A binder for this site has to cover exposed greasy side chains while also satisfying the polar groups right beside them. The target is a bacterial DUF2147 domain-containing protein, and the site, made mostly of strands, mixes aromatic rings and an isoleucine with positive charges and backbone groups that can form hydrogen bonds.

Target sequence: MKLFKNLFQIILLLFSIIQISQADESIVGIWQTIDDNTKQVRSLVELSIEDNKLYGKIIKLFPQDGDPQNPICEKCKNERRNKAIMGLQIIDGLSKKRDEWIDGEILDPDNGKTYDCKIWLDKGELKVRGYIGFFYRTQKWIRYTFTD

Starting minibinder, built from three helices: MDEELLKLLKELKEAVAGGKTEEEVKGLKKEIEEAAKEWIKDDEERRENLKKAYEMVERAEKQ

Co-folded model of the target and the binder:
């Protein structure tokens, strides 16, 4: 009786470990965005996967001297207009294809425009590519780890 | 900025297809390069984008 109970508990622990090790969460987590002009961290964006789609929302801002402390998306459209940039979903509905996430959009809160977006991991860094037609620019986001 | 880049590329395609002078085409390419510099800060990535854009315009000219 007790021996079988202990063996059963060991099997349940192994299943839990297997489930954790099989989760493909390599892109999920918190990422630091870099301002192209100042090269400093601008925000933290949390990436998540829901129903096999990739989403991202701003969870922290690092305003510089002279920036608003609580900025709003003045140039956003519809329900996003004048919403706080803090908490705003900026990555919407990318689908995974091989090693890349495609077929979705990224919002630029500075101009309120959305762009076709491709996202992939490269050597532990997140590559975020926005498109204007066939022109593209690629940003590099750095995984955030709490270092308090 | 991003609208300007697309507008300038469209103007370049029309100028090449319409047989504009070398000076007119060169002027548009310079404007495209300046607009691209504002949007694409990385020099190497910007050069790759411009190379692709001009190759596409040249293929359209030969049609």
């Amino acid at each position: 009786m007790k021996l079988f109970k202990n063996l059963f508990q060991i099997i349940l622990l192994l299943f839990s470990i297997i489930q954790i090790s099989q989760a493909d969460e390599s892109i999920v987590g918190i990422w630091q965005t870099i301002d192209d002009n100042t090269k400093q961290v601008r925000s933290l964006v949390e990436l998540s996967i829901e129903d096999n789609k990739l989403y991202g929302k701003i969870i922290k801002l690092f305003p510089q001297d002279g920036d608003p402390q609580n900025p709003i998306c003045e140039k956003c459209k519809n329900e996003r207009r004048n919403k706080a940039i803090m908490g705003l979903q900026i990555i919407d509905g990318l689908s995974k294809k091989r090693d890349e996430w495609i077929d979705g959009e990224i919002l630029d809160p500075d101009n309120g425009k959305t762009y076709d977006c491709k996202i992939w991991l490269d050597k532990g860094e997140l590559k975020v590519r926005g498109y204007i037609g066939f022109f593209y620019r690629t940003q590099k986001w750095i995984r955030y780890t709490f270092t308090d | 900025m991003d609208e300007e880049l697309l507008k300038l590329l469209k103007e370049l395609k029309e100028a090449v297809a319409g047989g504009k002078t070398e000076e007119e085409v060169k002027g548009l390419k310079k404007e495209i390069e300046e607009a691209a510099k504002e949007w694409i800060k990385d020099d190497e990535e910007r050069r790759e984008n411009l190379k692709k854009a001009y190759e596409m315009v040249e293929r359209a000219e030969k049609q």

All structures and binding outcomes here are computed predictions, with no assay behind them. Each variant makes one substitution in the parent sequence, meaning the best design so far, which at first is the starting minibinder.

The first variant changes W to E at position 39, in the binder's second helix, and the modelled interaction gets weaker. The tryptophan lies against target I132, F135, Y136 and R137, with a backbone hydrogen bond to R137. With glutamate, no reliable binding arrangement emerges. A negative charge might seem to suit the nearby arginine, but it probably cannot replace a broad ring.

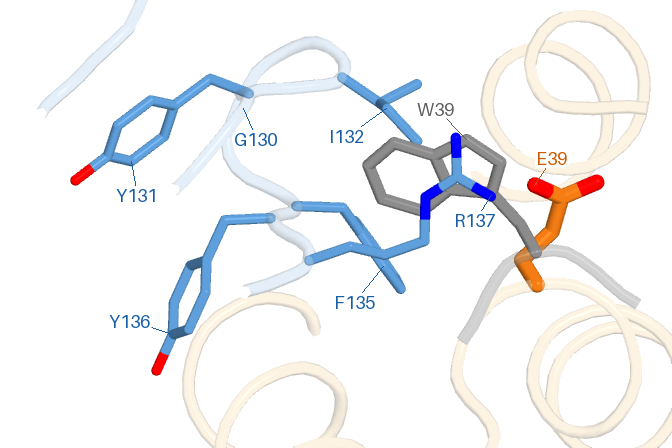
W to E at binder position 39, with the old side chain in gray, the new one in orange, and target residues including I132, F135, Y136 and R137 in blue. Dashes in these pictures mark polar contacts in a single prediction; the description keeps to bonds found in a majority of the models.

Changing E to W at position 45, in the third helix, makes the modelled interaction much weaker. The glutamate forms a salt bridge with target R129, rests against Y136, R137 and T138, and hydrogen bonds to both the side chain and backbone of T138. The variant cannot be placed with confidence, plausibly because a bulky, neutral ring cannot reproduce that polar network.

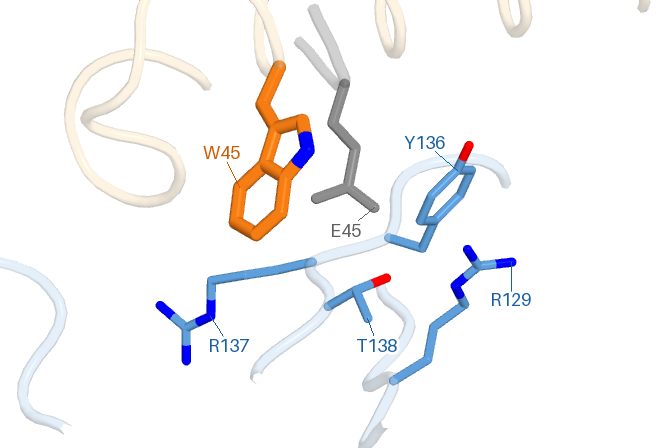
E to W at binder position 45, beside target R129, Y136, R137 and T138.

With Q in the second helix, a change of W to Q at position 39, the modelled interaction becomes much weaker. Nothing dependable replaces the ring's packing around target I132 and F135. Since a neutral side chain also loses here, the likely problem with glutamate is the missing ring more than the added charge.

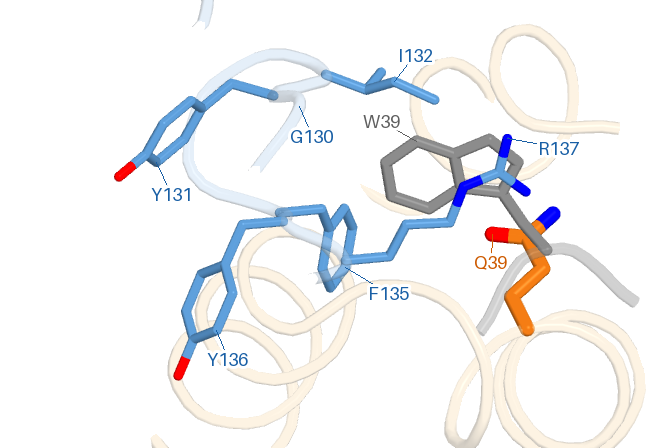
W to Q at binder position 39, overlaid on the parent's pose near target I132, F135, Y136 and R137.

Substituting N to L at position 49, in the third helix, greatly weakens the modelled interaction. The asparagine sits against target F135 and Y136 and hydrogen bonds to the backbone of Y136. Leucine is similar in size but cannot make that bond, which may be why the binder's placement becomes uncertain.

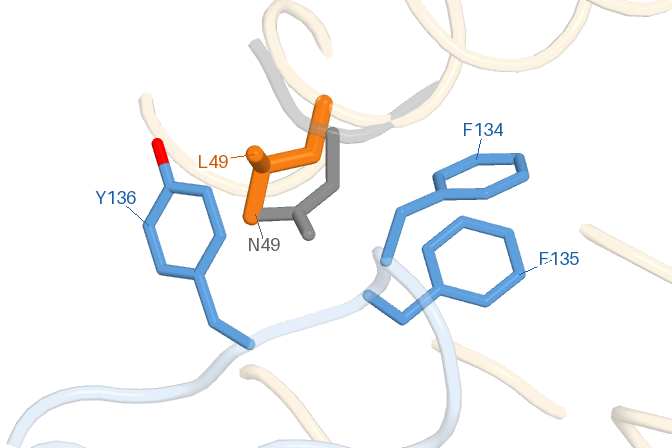
N to L at binder position 49, overlaid on the parent's pose with target F134, F135 and Y136.

Next comes I to K at position 40, in the loop after the second helix, and the modelled interaction is far weaker. The isoleucine only grazes target Y136 and R137, so its contacts hardly explain why the variant finds no convincing fit. Lysine may be repelled by R137, or isoleucine may help shape the binder's loop.

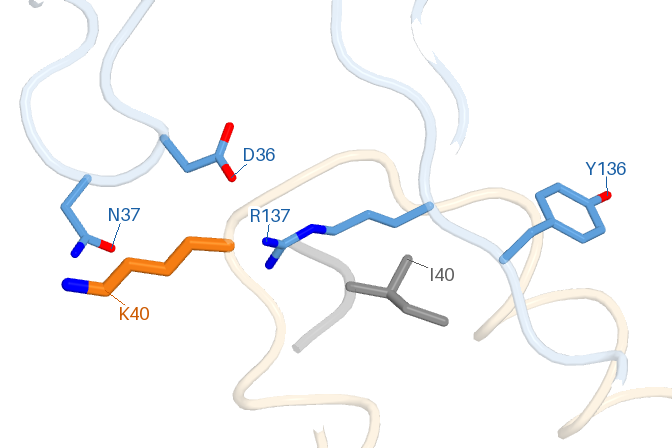
I to K at binder position 40, superimposed on the parent's pose near target D36, N37, Y136 and R137.

A change of N to V at position 49 gives a weaker modelled interaction. Valine still touches target F135 and Y136, but the hydrogen bond to the Y136 backbone is gone. Binder K52 gains a hydrogen bond to Y136, while binder L9 and A53 lose contact with target F134. Packing at position 49 is apparently not enough on its own.

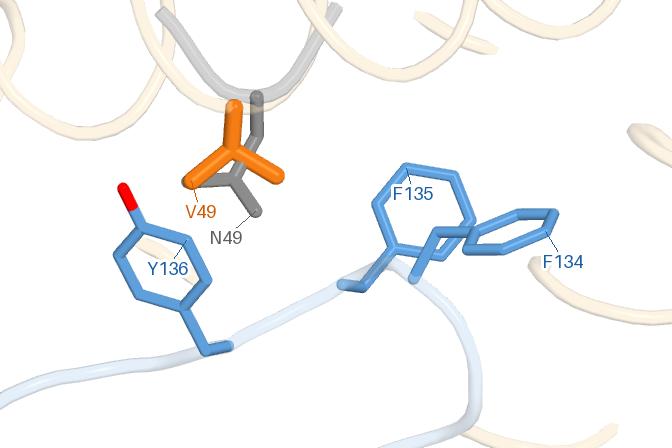
N to V at binder position 49, next to target F134, F135 and Y136.

The substitution M to Y at position 56, in the third helix, leaves the modelled interaction about the same. Methionine leans on target F134, whereas tyrosine keeps no consistent contact with the target. That suggests this contact contributes little. The parent sequence stays as it is.

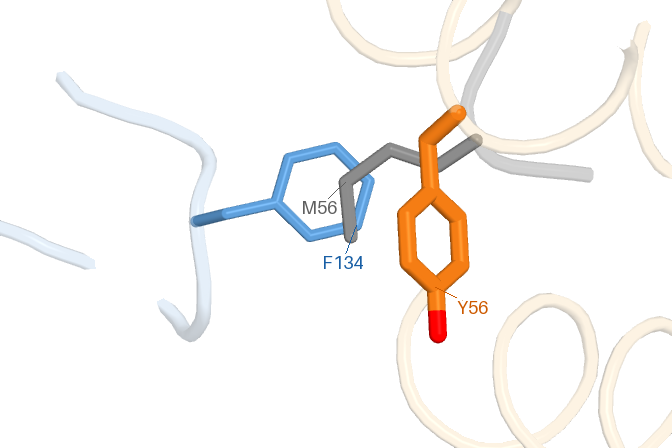
M to Y at binder position 56, with target F134.

For N to F at position 49, the modelled interaction gets much weaker. Another ring might look attractive beside target F135 and Y136, yet no trustworthy complex results. Phenylalanine lacks the amide that bonds to the Y136 backbone, and its bulk may also crowd the site.

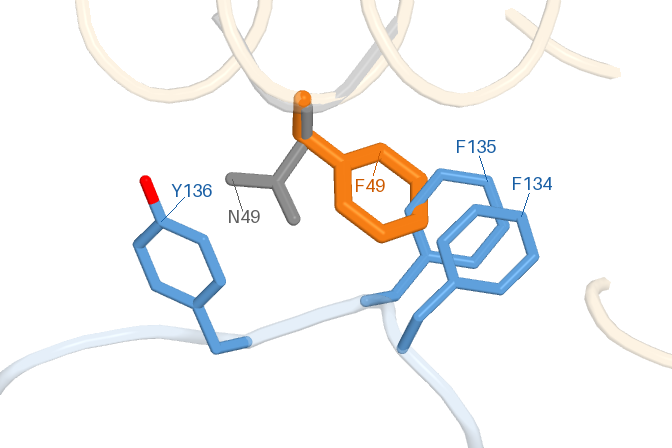
N to F at binder position 49, laid over the parent's pose beside target F134, F135 and Y136.

Swapping K to N at position 41 makes no appreciable difference to the modelled interaction. In this binder loop, lysine brushes target N37 and asparagine brushes target D36, so neither seems to contribute much. Binder L50 picks up contact with target F135 without evident benefit, and the substitution is not kept.

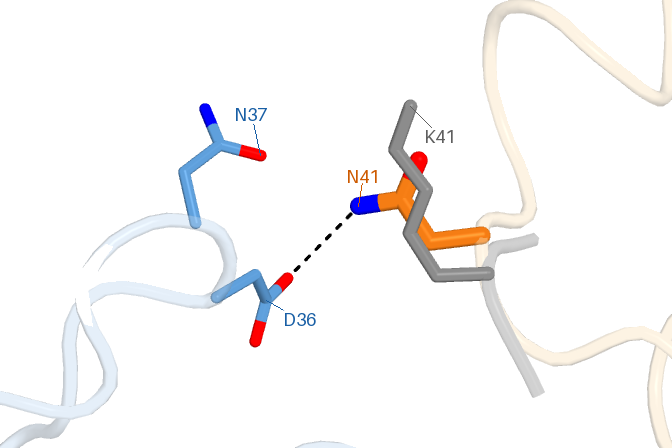
K to N at binder position 41, near target D36 and N37.

When the substitution is N to M at position 49, the modelled interaction weakens sharply. Methionine is flexible and could in principle mould itself to target F135 and Y136, but the binder has no dependable position. Branched, aromatic and flexible nonpolar side chains all lose here, which points to asparagine's hydrogen bond as the missing ingredient.

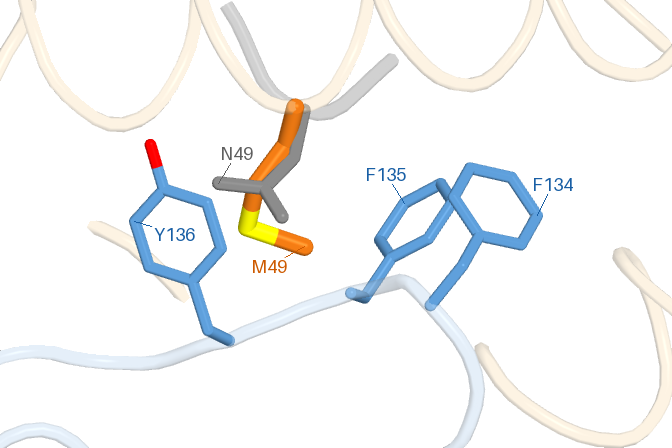
N to M at binder position 49, alongside target F134, F135 and Y136.

In the first helix, L to I at position 5 leaves the modelled interaction essentially unchanged. Both isomers rest on target F135, so either shape seems to serve. Binder I40 and L50 also come into contact with F135, to no clear advantage, and the parent sequence retains leucine.

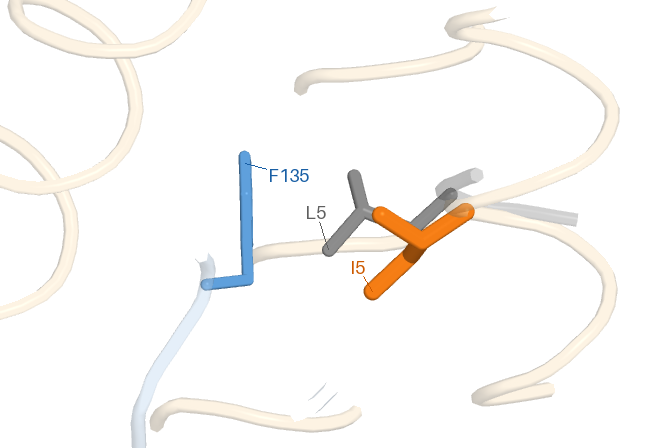
L to I at binder position 5, with target F135.

The variant with D to W at position 2, in the binder's opening loop, has a weaker modelled interaction. Tryptophan preserves the hydrogen bond to target Y115 and the packing against Y115 and I132, but gives up aspartate's salt bridge with K113. Binder L9 also slips away from target F134. The extra bulk seemingly fails to repay these losses.

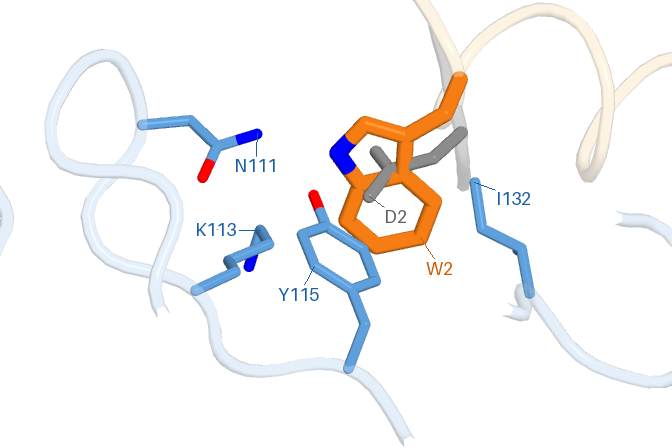
D to W at binder position 2, among target N111, K113, Y115 and I132.

Changing E to A at position 45 weakens the modelled interaction by a large margin. Alanine offers nothing to replace the bonds with target R129 and T138, and the arrangement of the complex becomes uncertain. Because a small replacement suffers as a large one does, lost polar contacts are a better explanation than crowding alone.

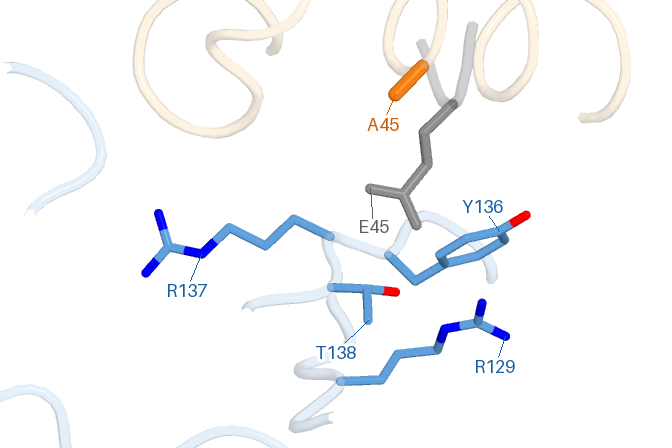
E to A at binder position 45, near target R129, Y136, R137 and T138.

With I to R at position 40, the modelled interaction is much weaker. As with lysine, a light touch on target Y136 and R137 gives way to a complex that cannot be reliably placed. Positive charge may be unwelcome here, although these variants cannot separate that effect from the loss of isoleucine itself.

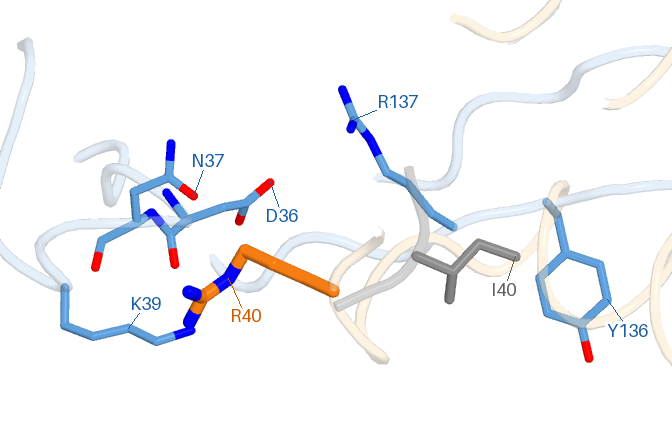
I to R at binder position 40, overlaid on the parent's pose with target D36, N37, K39, Y136 and R137.

Substituting L to Y at position 9, in the first helix, makes the modelled interaction much stronger. Leucine contacts target F134 and F135, and tyrosine keeps both while reaching G133. Its broad ring probably suits the exposed phenylalanines better.

The surroundings shift too. Binder I32 now meets target F135, binder K52 meets target F134, and binder E3 settles against target K113, while binder D2 loses its contact with target I132. Some of the gain may therefore come from how the whole binder sits. This variant becomes the parent sequence.

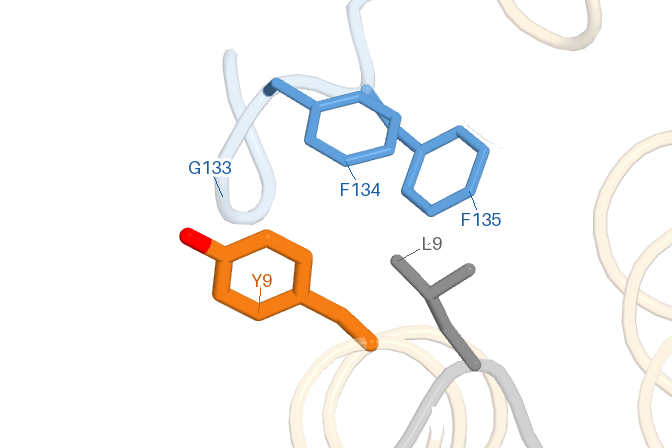
L to Y at binder position 9, beside target G133, F134 and F135.

On that background, I to L at position 32, in the second helix, strengthens the modelled interaction. Leucine itself only skims target F135, where isoleucine makes fuller contact, and binder Y9 no longer reaches target G133. However, binder W39 gains contact with target Y115 and G130, so the benefit may be indirect, with leucine letting the tryptophan seat better. The parent sequence now carries both Y9 and L32.

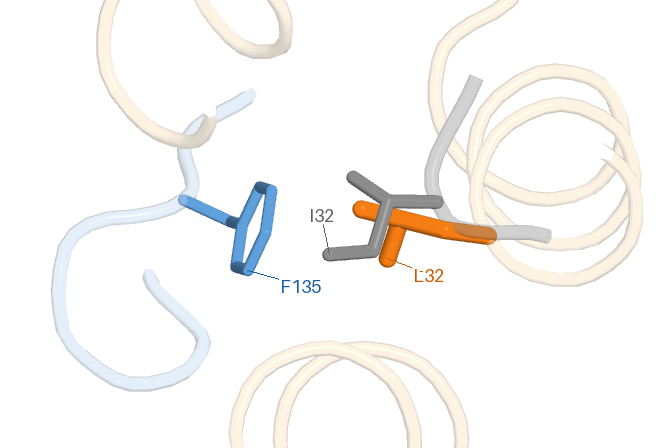
I to L at binder position 32, with target F135.

A change of W to F at position 39 yields a weaker modelled interaction. Phenylalanine holds on to target I132, Y136 and R137, and the backbone hydrogen bond to R137 survives. It loses the tryptophan's contacts with target Y115, G130, Y131 and F135, suggesting that this position needs the full reach of the larger ring.

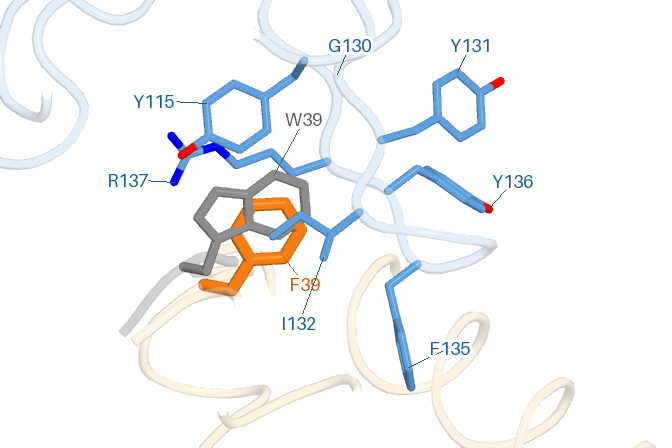
W to F at binder position 39, among target Y115, G130, Y131, I132, F135, Y136 and R137.

After K to R at position 20, the modelled interaction stays about level. This loop joins the binder's first and second helices, and neither side chain makes lasting contact with the target. Keeping the same charge away from the interface would be expected to matter little, and the substitution is not carried forward.

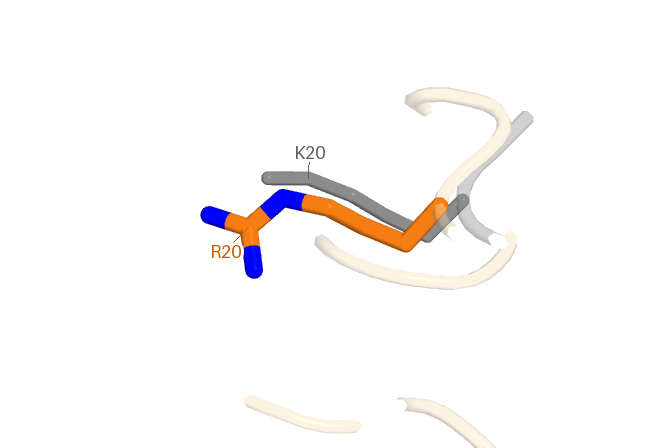
K to R at binder position 20, with no target residue near enough to be drawn.

The best design combines L to Y at position 9 with I to L at position 32. Its modelled interaction is much stronger than that of the starting minibinder, and its interface is predicted with confidence.

Final sequence: MDEELLKLYKELKEAVAGGKTEEEVKGLKKELEEAAKEWIKDDEERRENLKKAYEMVERAEKQ

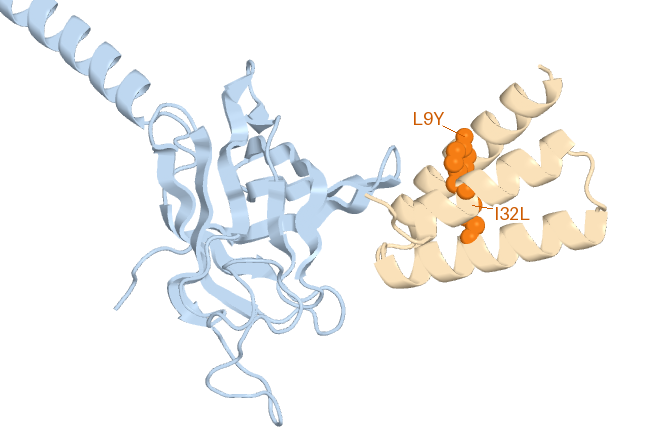
The whole final complex, with the target in pale blue, the binder in pale orange, and the side chains that differ from the start as orange spheres.

For this target, the predictions favor broad aromatic cover over the stretch from I132 to R137. At binder position 39 that means tryptophan, which outperforms both polar replacements and a smaller ring. At position 9 it means tyrosine, lying against target F134 and F135. Leucine is preferred to isoleucine at position 32, perhaps for its effect on W39. Binder L5, L6, K52, A53 and M56 complete the cover over target I132, F134 and F135, with some latitude at positions 5 and 56.

The predictions also favor specific polar partners beside that patch. Binder N49 hydrogen bonds to the backbone of target Y136, and binder E45 to target T138. The salt bridge from E45 to target R129 appears in the starting complex but is not among the final contacts. In the final model, binder E48 also hydrogen bonds to target Y136, and binder E3 pairs with target K113.

The substitutions to avoid, by these predictions, are nonpolar replacements for binder N49 or E45, smaller side chains in place of W39, tryptophan in place of D2, and a positive charge in place of I40, which ends up against target R137. Even on a surface this rich in rings, the models favor enlarging a contact that is already hydrophobic, as at binder position 9, over sacrificing a well-placed polar group.